Q: The target is small ribosomal subunit protein bS16, from the FCB group: MAVVIRLRRSGAKKRPFYRIVVAHAAYQPRGQYIESLGYYSPIEPVQLEVDVDRAVSWLNRGAQPSETVRSLLAKTGTLAKWRGEDQTETATEETAVEETAVEETATE

The starting nanobody, numbered sequentially along its chain, is: QLQLVESGGGLVQAGGSLRLSCTASGSLLWMGWFRQGPGKEREFVAVIDLLDGSTYYVDSVKGRFTISRDNAKNTLYLQMNSLKSEDTAVYYCAAAGPSRPLERYWGKGTRVTVSS

Predicted starting complex, target first:
Amino acid sequence: MAVVIRLRRSGAKKRPFYRIVVAHAAYQPRGQYIESLGYYSPIEPVQLEVDVDRAVSWLNRGAQPSETVRSLLAKTGTLAKWRGEDQTETATEETAVEETAVEETATE
Amino acid sequence: QLQLVESGGGLVQAGGSLRLSCTASGSLLWMGWFRQGPGKEREFVAVIDLLDGSTYYVDSVKGRFTISRDNAKNTLYLQMNSLKSEDTAVYYCAAAGPSRPLERYWGKGTRVTVSS
């Protein structure tokens, strides 16, 4: 099942305001979603908040951000953190499905 | 490379109407109008959200101004009715694209002068 990270328009009508949500690709854009990762307000005042750790967790699980969401995640440092947690290139570890004890337990 | 080209400003008497136009190139997330009156900061006037077509206005223009877009021409309009002297300003078209959603691109502005 394809999982995406996309903008979901808030119901409020005072100004554009979006939640950044994780959803199944088959869900309607304003319908059900799995989880909210934050919000984006593009007009006065411009605001952007992202739960970076949760976003990285979903990216690690293969969630596909939309073009706009990818740009927003880049601005919050989410993509940089995601790449840093995946510093291992494909050349060294991807043959081992059993390598379950990867770096996540070794942090501090 | 978002480019914005504005037109439609001019001199009009109070109570009159004008229509501003702004043509954009490129993919867009939102388009809108801001204005800067004499000695004032640039302020929000109206915006259309291109994700779902929703429109938003500053309270002082609600009921008098209408923002709309011709999707085929990628052109933004601002219909300004019942103009007041307080509406005198340089009006700027503004937009953002999906690849840089936090960056705003601005037109050069078009002057609207409302005389009594």

A: Every structure and outcome here is a computed prediction, and none has been measured.

Q: Say we engineer R104A into the binder. Gain, loss, or no real change in predicted binding?

A: No real change. Arg104 only grazes the target's Pro42, Ile43, Glu44 and Val46, so there is probably little to lose. Alanine makes no lasting contact, while the binder's Ser54 and Pro98 pick up packing against target Arg9 and Thr68, respectively. The starting design remains the template, the best so far, to which each new change is made.

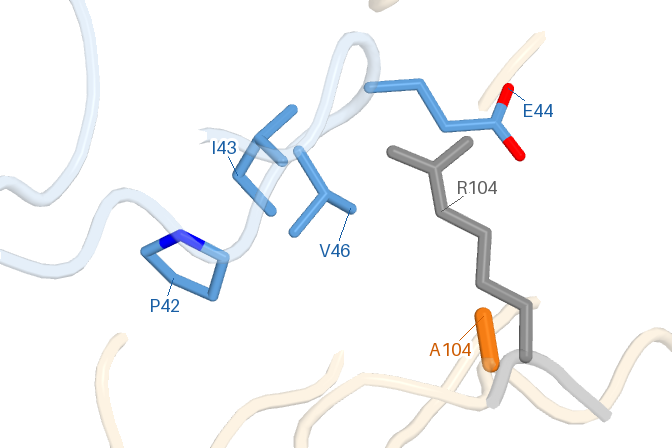
R104A beside target Pro42, Ile43, Glu44 and Val46, with the old side chain gray, the new one orange and target residues blue. In every panel, a dashed line is a polar contact in that particular model; the text counts only contacts that most of the models share.

Q: Is the modelled effect of D49E on affinity positive, negative, or null?

A: Null. Asp49 hydrogen-bonds to target Tyr18 and rests against it. The longer glutamate keeps that bond but leans on target Pro16 instead. Elsewhere, binder Pro98 gains a backbone hydrogen bond to target Ser71, and binder Trp30 loses its packing with target Pro42. These trades appear to cancel, and Asp49 stays.

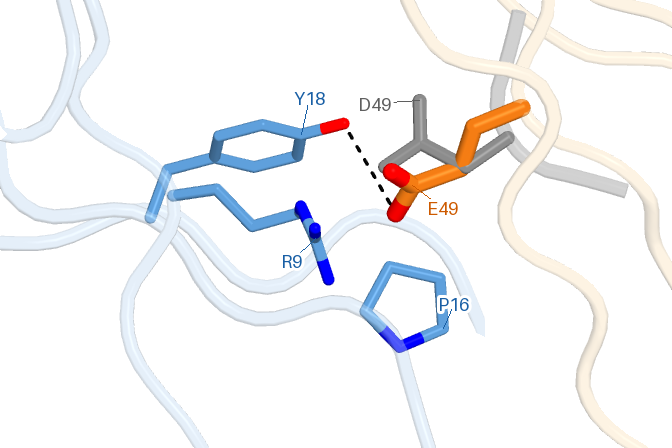
D49E with target Arg9, Pro16 and Tyr18.

Q: Gain, loss or no change from S99M?

A: A predicted loss. Ser99 hydrogen-bonds through its backbone to target Ser71, and with methionine the binder has no reliable placement. Methionine has the same backbone, so that bond alone doesn't explain the result, though the extra bulk may be hard to fit.

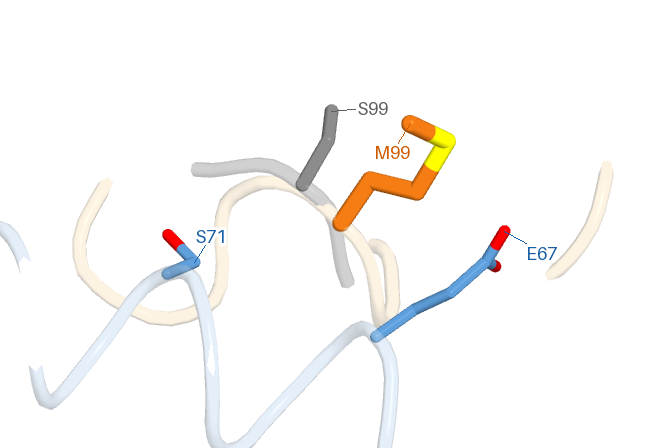
S99M near target Glu67 and Ser71.

Q: How would you rate P98H for affinity: positive, negative, or null?

A: Null, most likely, going by the prediction. Like proline, histidine lies against target Glu67, and it adds a hydrogen bond to target Thr68 and a backbone one to Ser71. The added bonds bring no evident advantage, so the template keeps Pro98.

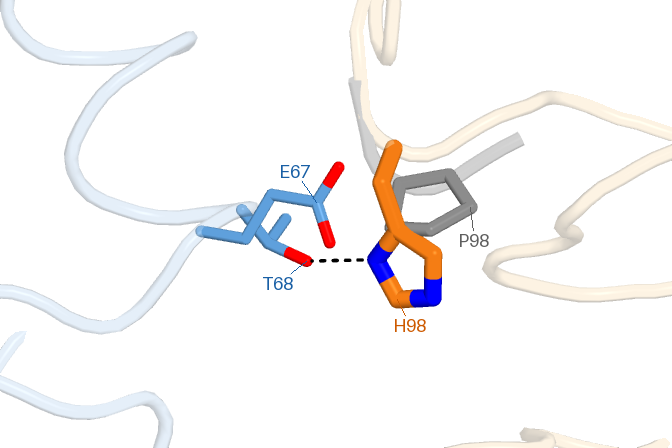
P98H beside target Glu67 and Thr68.

Q: Say we put Y56I into the binder. Gain, loss, or no real change in binding?

A: A computed loss. Tyr56 hydrogen-bonds to target Arg9 and lies along the target loop of Lys13, Lys14, Arg15 and Pro16. With isoleucine, the binding pose is uncertain. A broad ring plausibly covers this loop better than a short, branched side chain.

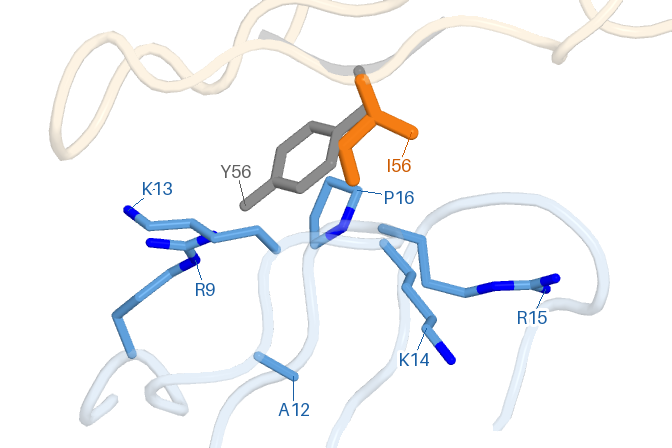
Y56I laid onto the template's pose, with target Arg9 and Ala12 through Pro16.

Q: Is the expected effect of L102Q on affinity positive, negative, or null?

A: Negative. Leu102 nestles against the target's Tyr40, Leu72 and Lys75, whose ring and carbon chains offer a greasy surface. The glutamine design has no dependable pose, perhaps because a polar amide gives up water there for little in return.

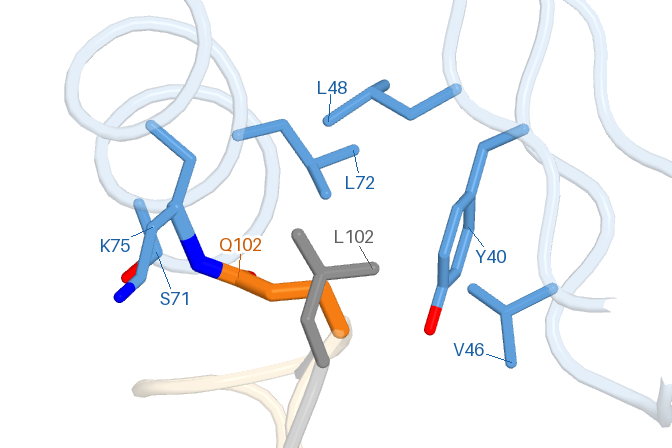
L102Q among target residues including Tyr40, Leu72 and Lys75.

Q: Gain, loss or no change from D49G?

A: A modelled loss. Glycine removes the side chain that bonds to and packs against target Tyr18, and the complex becomes uncertain. Since glutamate keeps the hydrogen bond and is tolerated, that bond probably matters, although glycine's flexibility could also contribute.

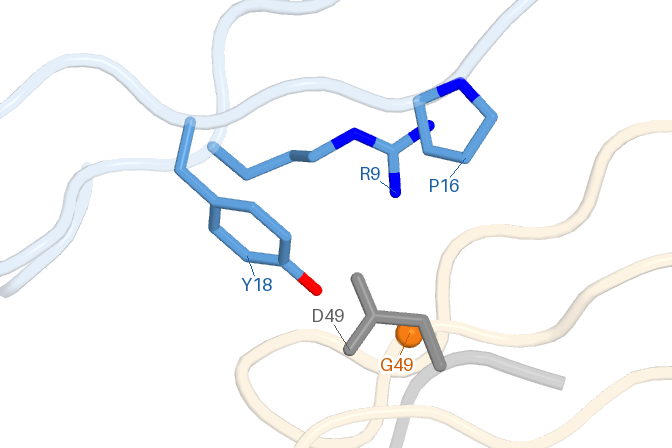
D49G with target Arg9, Pro16 and Tyr18.

Q: Rate P101V as positive, negative, or null for predicted affinity.

A: Negative, most likely. Pro101 sits against Thr68, Ser71 and Leu72 on a target helix, with its backbone hydrogen-bonded to target Tyr40. Valine is similarly small and nonpolar, yet gives no trustworthy pose. That suggests a need for proline's particular shape or its restraint on the backbone.

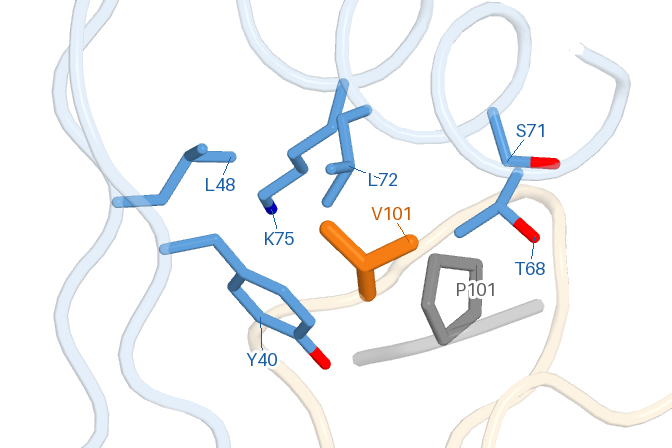
P101V among target residues including Tyr40, Thr68, Ser71 and Leu72.

Q: Say we build in L29W. Gain, loss, or no real change in binding?

A: A loss is predicted. Leu29 rests against target Tyr40, whereas the tryptophan design cannot be placed with confidence. Both side chains are hydrophobic, so the likelier trouble is the size of the indole ring.

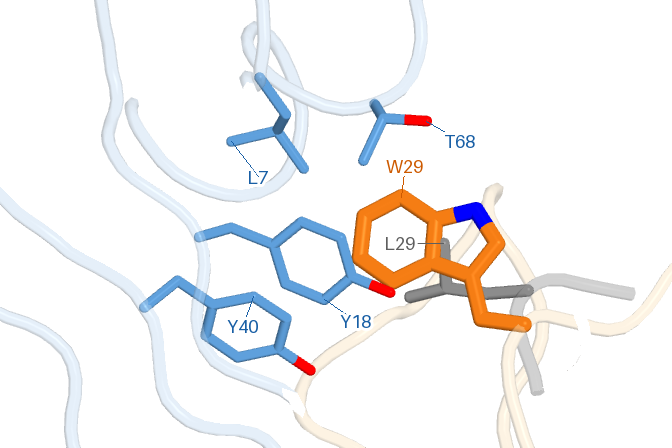
L29W near target Leu7, Tyr18, Tyr40 and Thr68.

Q: Is the computed effect of Y56V on affinity positive, negative, or null?

A: Negative. As with isoleucine, no reliable pose emerges. Valine lacks both the hydroxyl that reaches target Arg9 and the ring that spans target Lys13 through Pro16, so hydrophobicity alone seems insufficient here. The template is still the starting design.

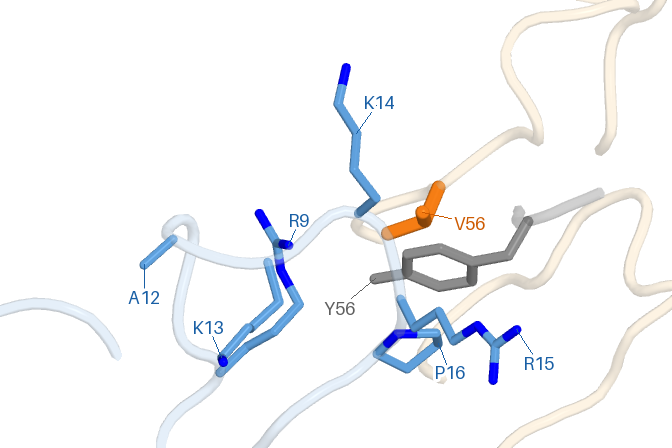
Y56V with target Arg9 and Ala12 through Pro16.

Q: Gain, loss or no change from S54A?

A: A predicted gain. Ser54 only brushes target Arg9, while alanine settles against it. Arginine has a nonpolar stalk beneath its charged tip, and a methyl group may suit that better than a hydroxyl does. This design becomes the template.

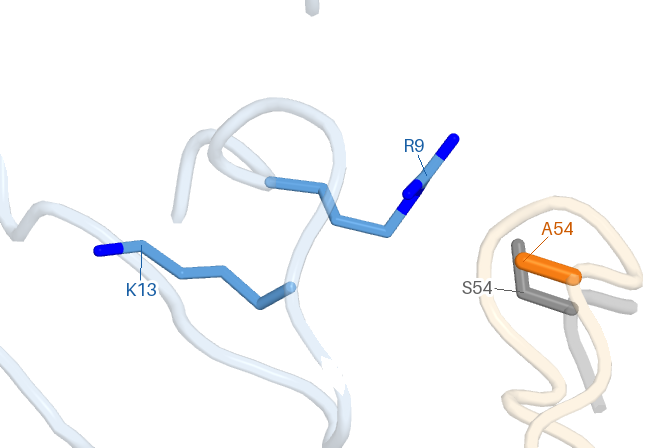
S54A beside target Arg9 and Lys13.

Q: On that template, rate P101Y as positive, negative, or null for affinity.

A: Negative, most likely, and by a large predicted margin. Pro101 here fits against target Tyr40 as well as Thr68, Ser71 and Leu72, keeping its backbone bond to Tyr40. Tyrosine leaves the pose unresolved, presumably because it both crowds this spot and loosens the binder's loop.

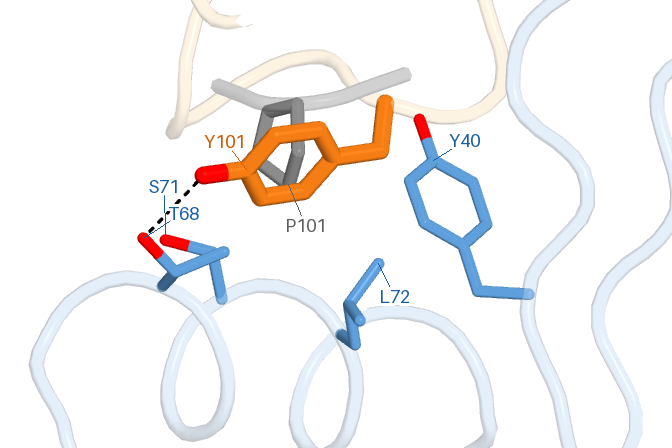
P101Y with target Tyr40, Thr68, Ser71 and Leu72.

Q: Say we engineer in P101S. Gain, loss, or no real change in binding?

A: A large modelled loss, again without a credible pose. Serine offers little to replace proline's packing between target Tyr40 and the helix. With small, medium and large replacements all faring worse, bulk cannot be the whole explanation, and the proline ring itself seems to matter.

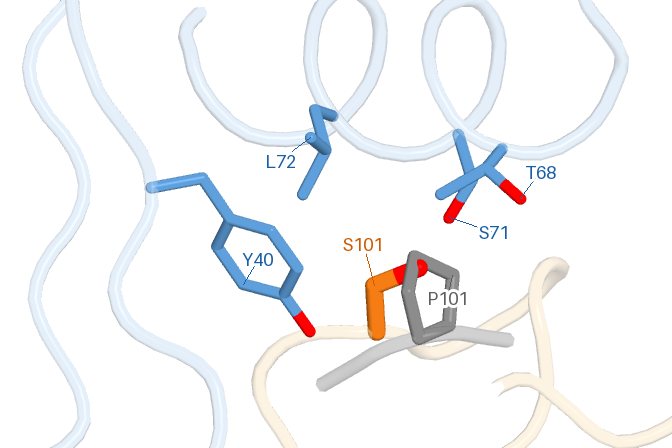
P101S with target Tyr40, Thr68, Ser71 and Leu72.

Q: Is the predicted effect of P98L on affinity positive, negative, or null?

A: Positive. Pro98 lies against target Glu67 and Thr68, whereas Leu98 hydrogen-bonds to Thr68 through its backbone. Binder Leu29 meanwhile loses its packing with target Tyr40. Removing proline may let the backbone sit better, but histidine removes it too, without benefit on the earlier template, so the contacts explain this only partly. P98L joins S54A in the template.

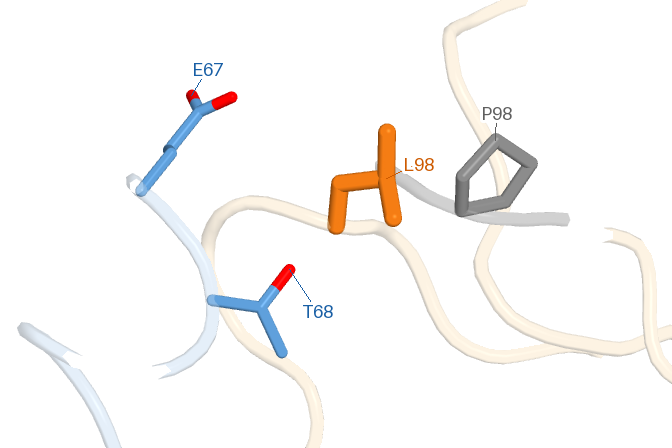
P98L beside target Glu67 and Thr68.

Q: Gain, loss or no change from D52Y?

A: A computed gain. Asp52 touches target Arg9 and forms salt bridges with it and Arg30. Tyrosine gives those bridges up, but hydrogen-bonds to the backbone of target Leu7 and packs among target Arg9, Tyr18, Pro29 and Arg30. Binder Asp49 also loses a salt bridge to Arg9, and binder Leu51 its packing with Tyr18. The ring's broad fit apparently outweighs all this, perhaps because water weakens exposed charge pairs. D52Y is carried forward.

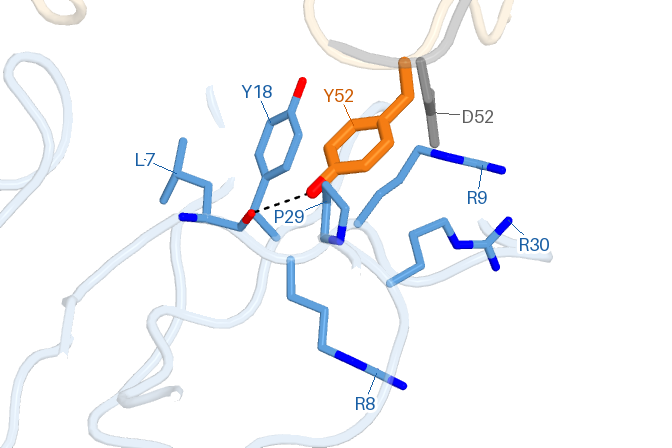
D52Y among target Leu7, Arg8, Arg9, Tyr18, Pro29 and Arg30.

Q: Rate L98E as positive, negative, or null for expected affinity.

A: Negative, most likely. Glutamate retains a backbone hydrogen bond to target Thr68, but loses the backbone-to-backbone bond Leu98 makes with it and brings a negative charge close to target Glu67. Binder Leu29 gains packing with target Tyr40 and Thr68, while binder Arg104 trades a salt bridge with target Glu44 for a hydrogen bond to the backbone of target Ile43. Repulsion is a plausible cause, since proline, histidine and leucine all avoid it. Leu98 stays.

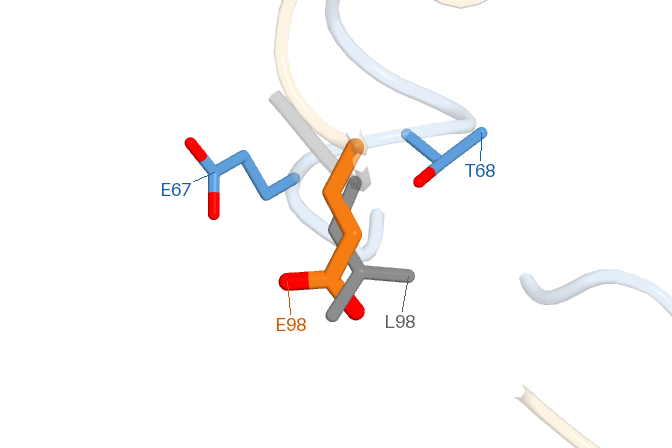
L98E beside target Glu67 and Thr68.

Q: Which design comes out best overall?

A: S54A+P98L+D52Y, which is predicted to be far better than the start and has a confidently modelled interface. Its sequence is: QLQLVESGGGLVQAGGSLRLSCTASGSLLWMGWFRQGPGKEREFVAVIDLLYGATYYVDSVKGRFTISRDNAKNTLYLQMNSLKSEDTAVYYCAAAGLSRPLERYWGKGTRVTVSS

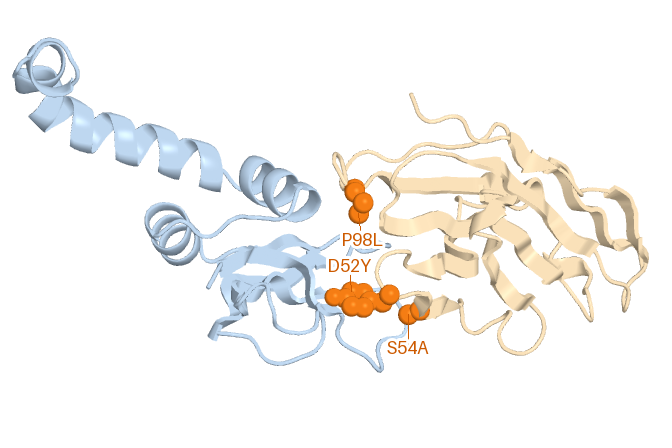
The whole final complex, with the target pale blue, the binder pale orange and the side chains that differ from the start as orange spheres.

Q: What does this target want from a binder?

A: Around the target's Tyr40 and neighbouring helix, the predictions favor the binder's rigid Pro101, hydrophobic Leu102 and small Ser99, along with Leu98, whose backbone bonds to target Thr68.

Around target Arg9 and Tyr18, they favor an acidic hydrogen-bond partner at binder position 49, a tyrosine at 52 and a small nonpolar alanine at 54, with binder Tyr56 lying along target Lys14, Arg15 and Pro16. Although this surface is basic, at position 52 a well-packed ring is preferred to an opposite charge.

The binder's Trp30, Phe44 and Val47 also gather around target Ile43, and binder Asp59 pairs with target Lys14, though none of these designs tests them. Binder Arg104 pairs with target Glu44 in the final model, yet appears dispensable in the starting design.

The predictions argue against replacing Pro101, and against glutamine at 102, methionine at 99, tryptophan at 29, glycine at 49, isoleucine or valine at 56, and a negative charge at 98 beside the target's Glu67.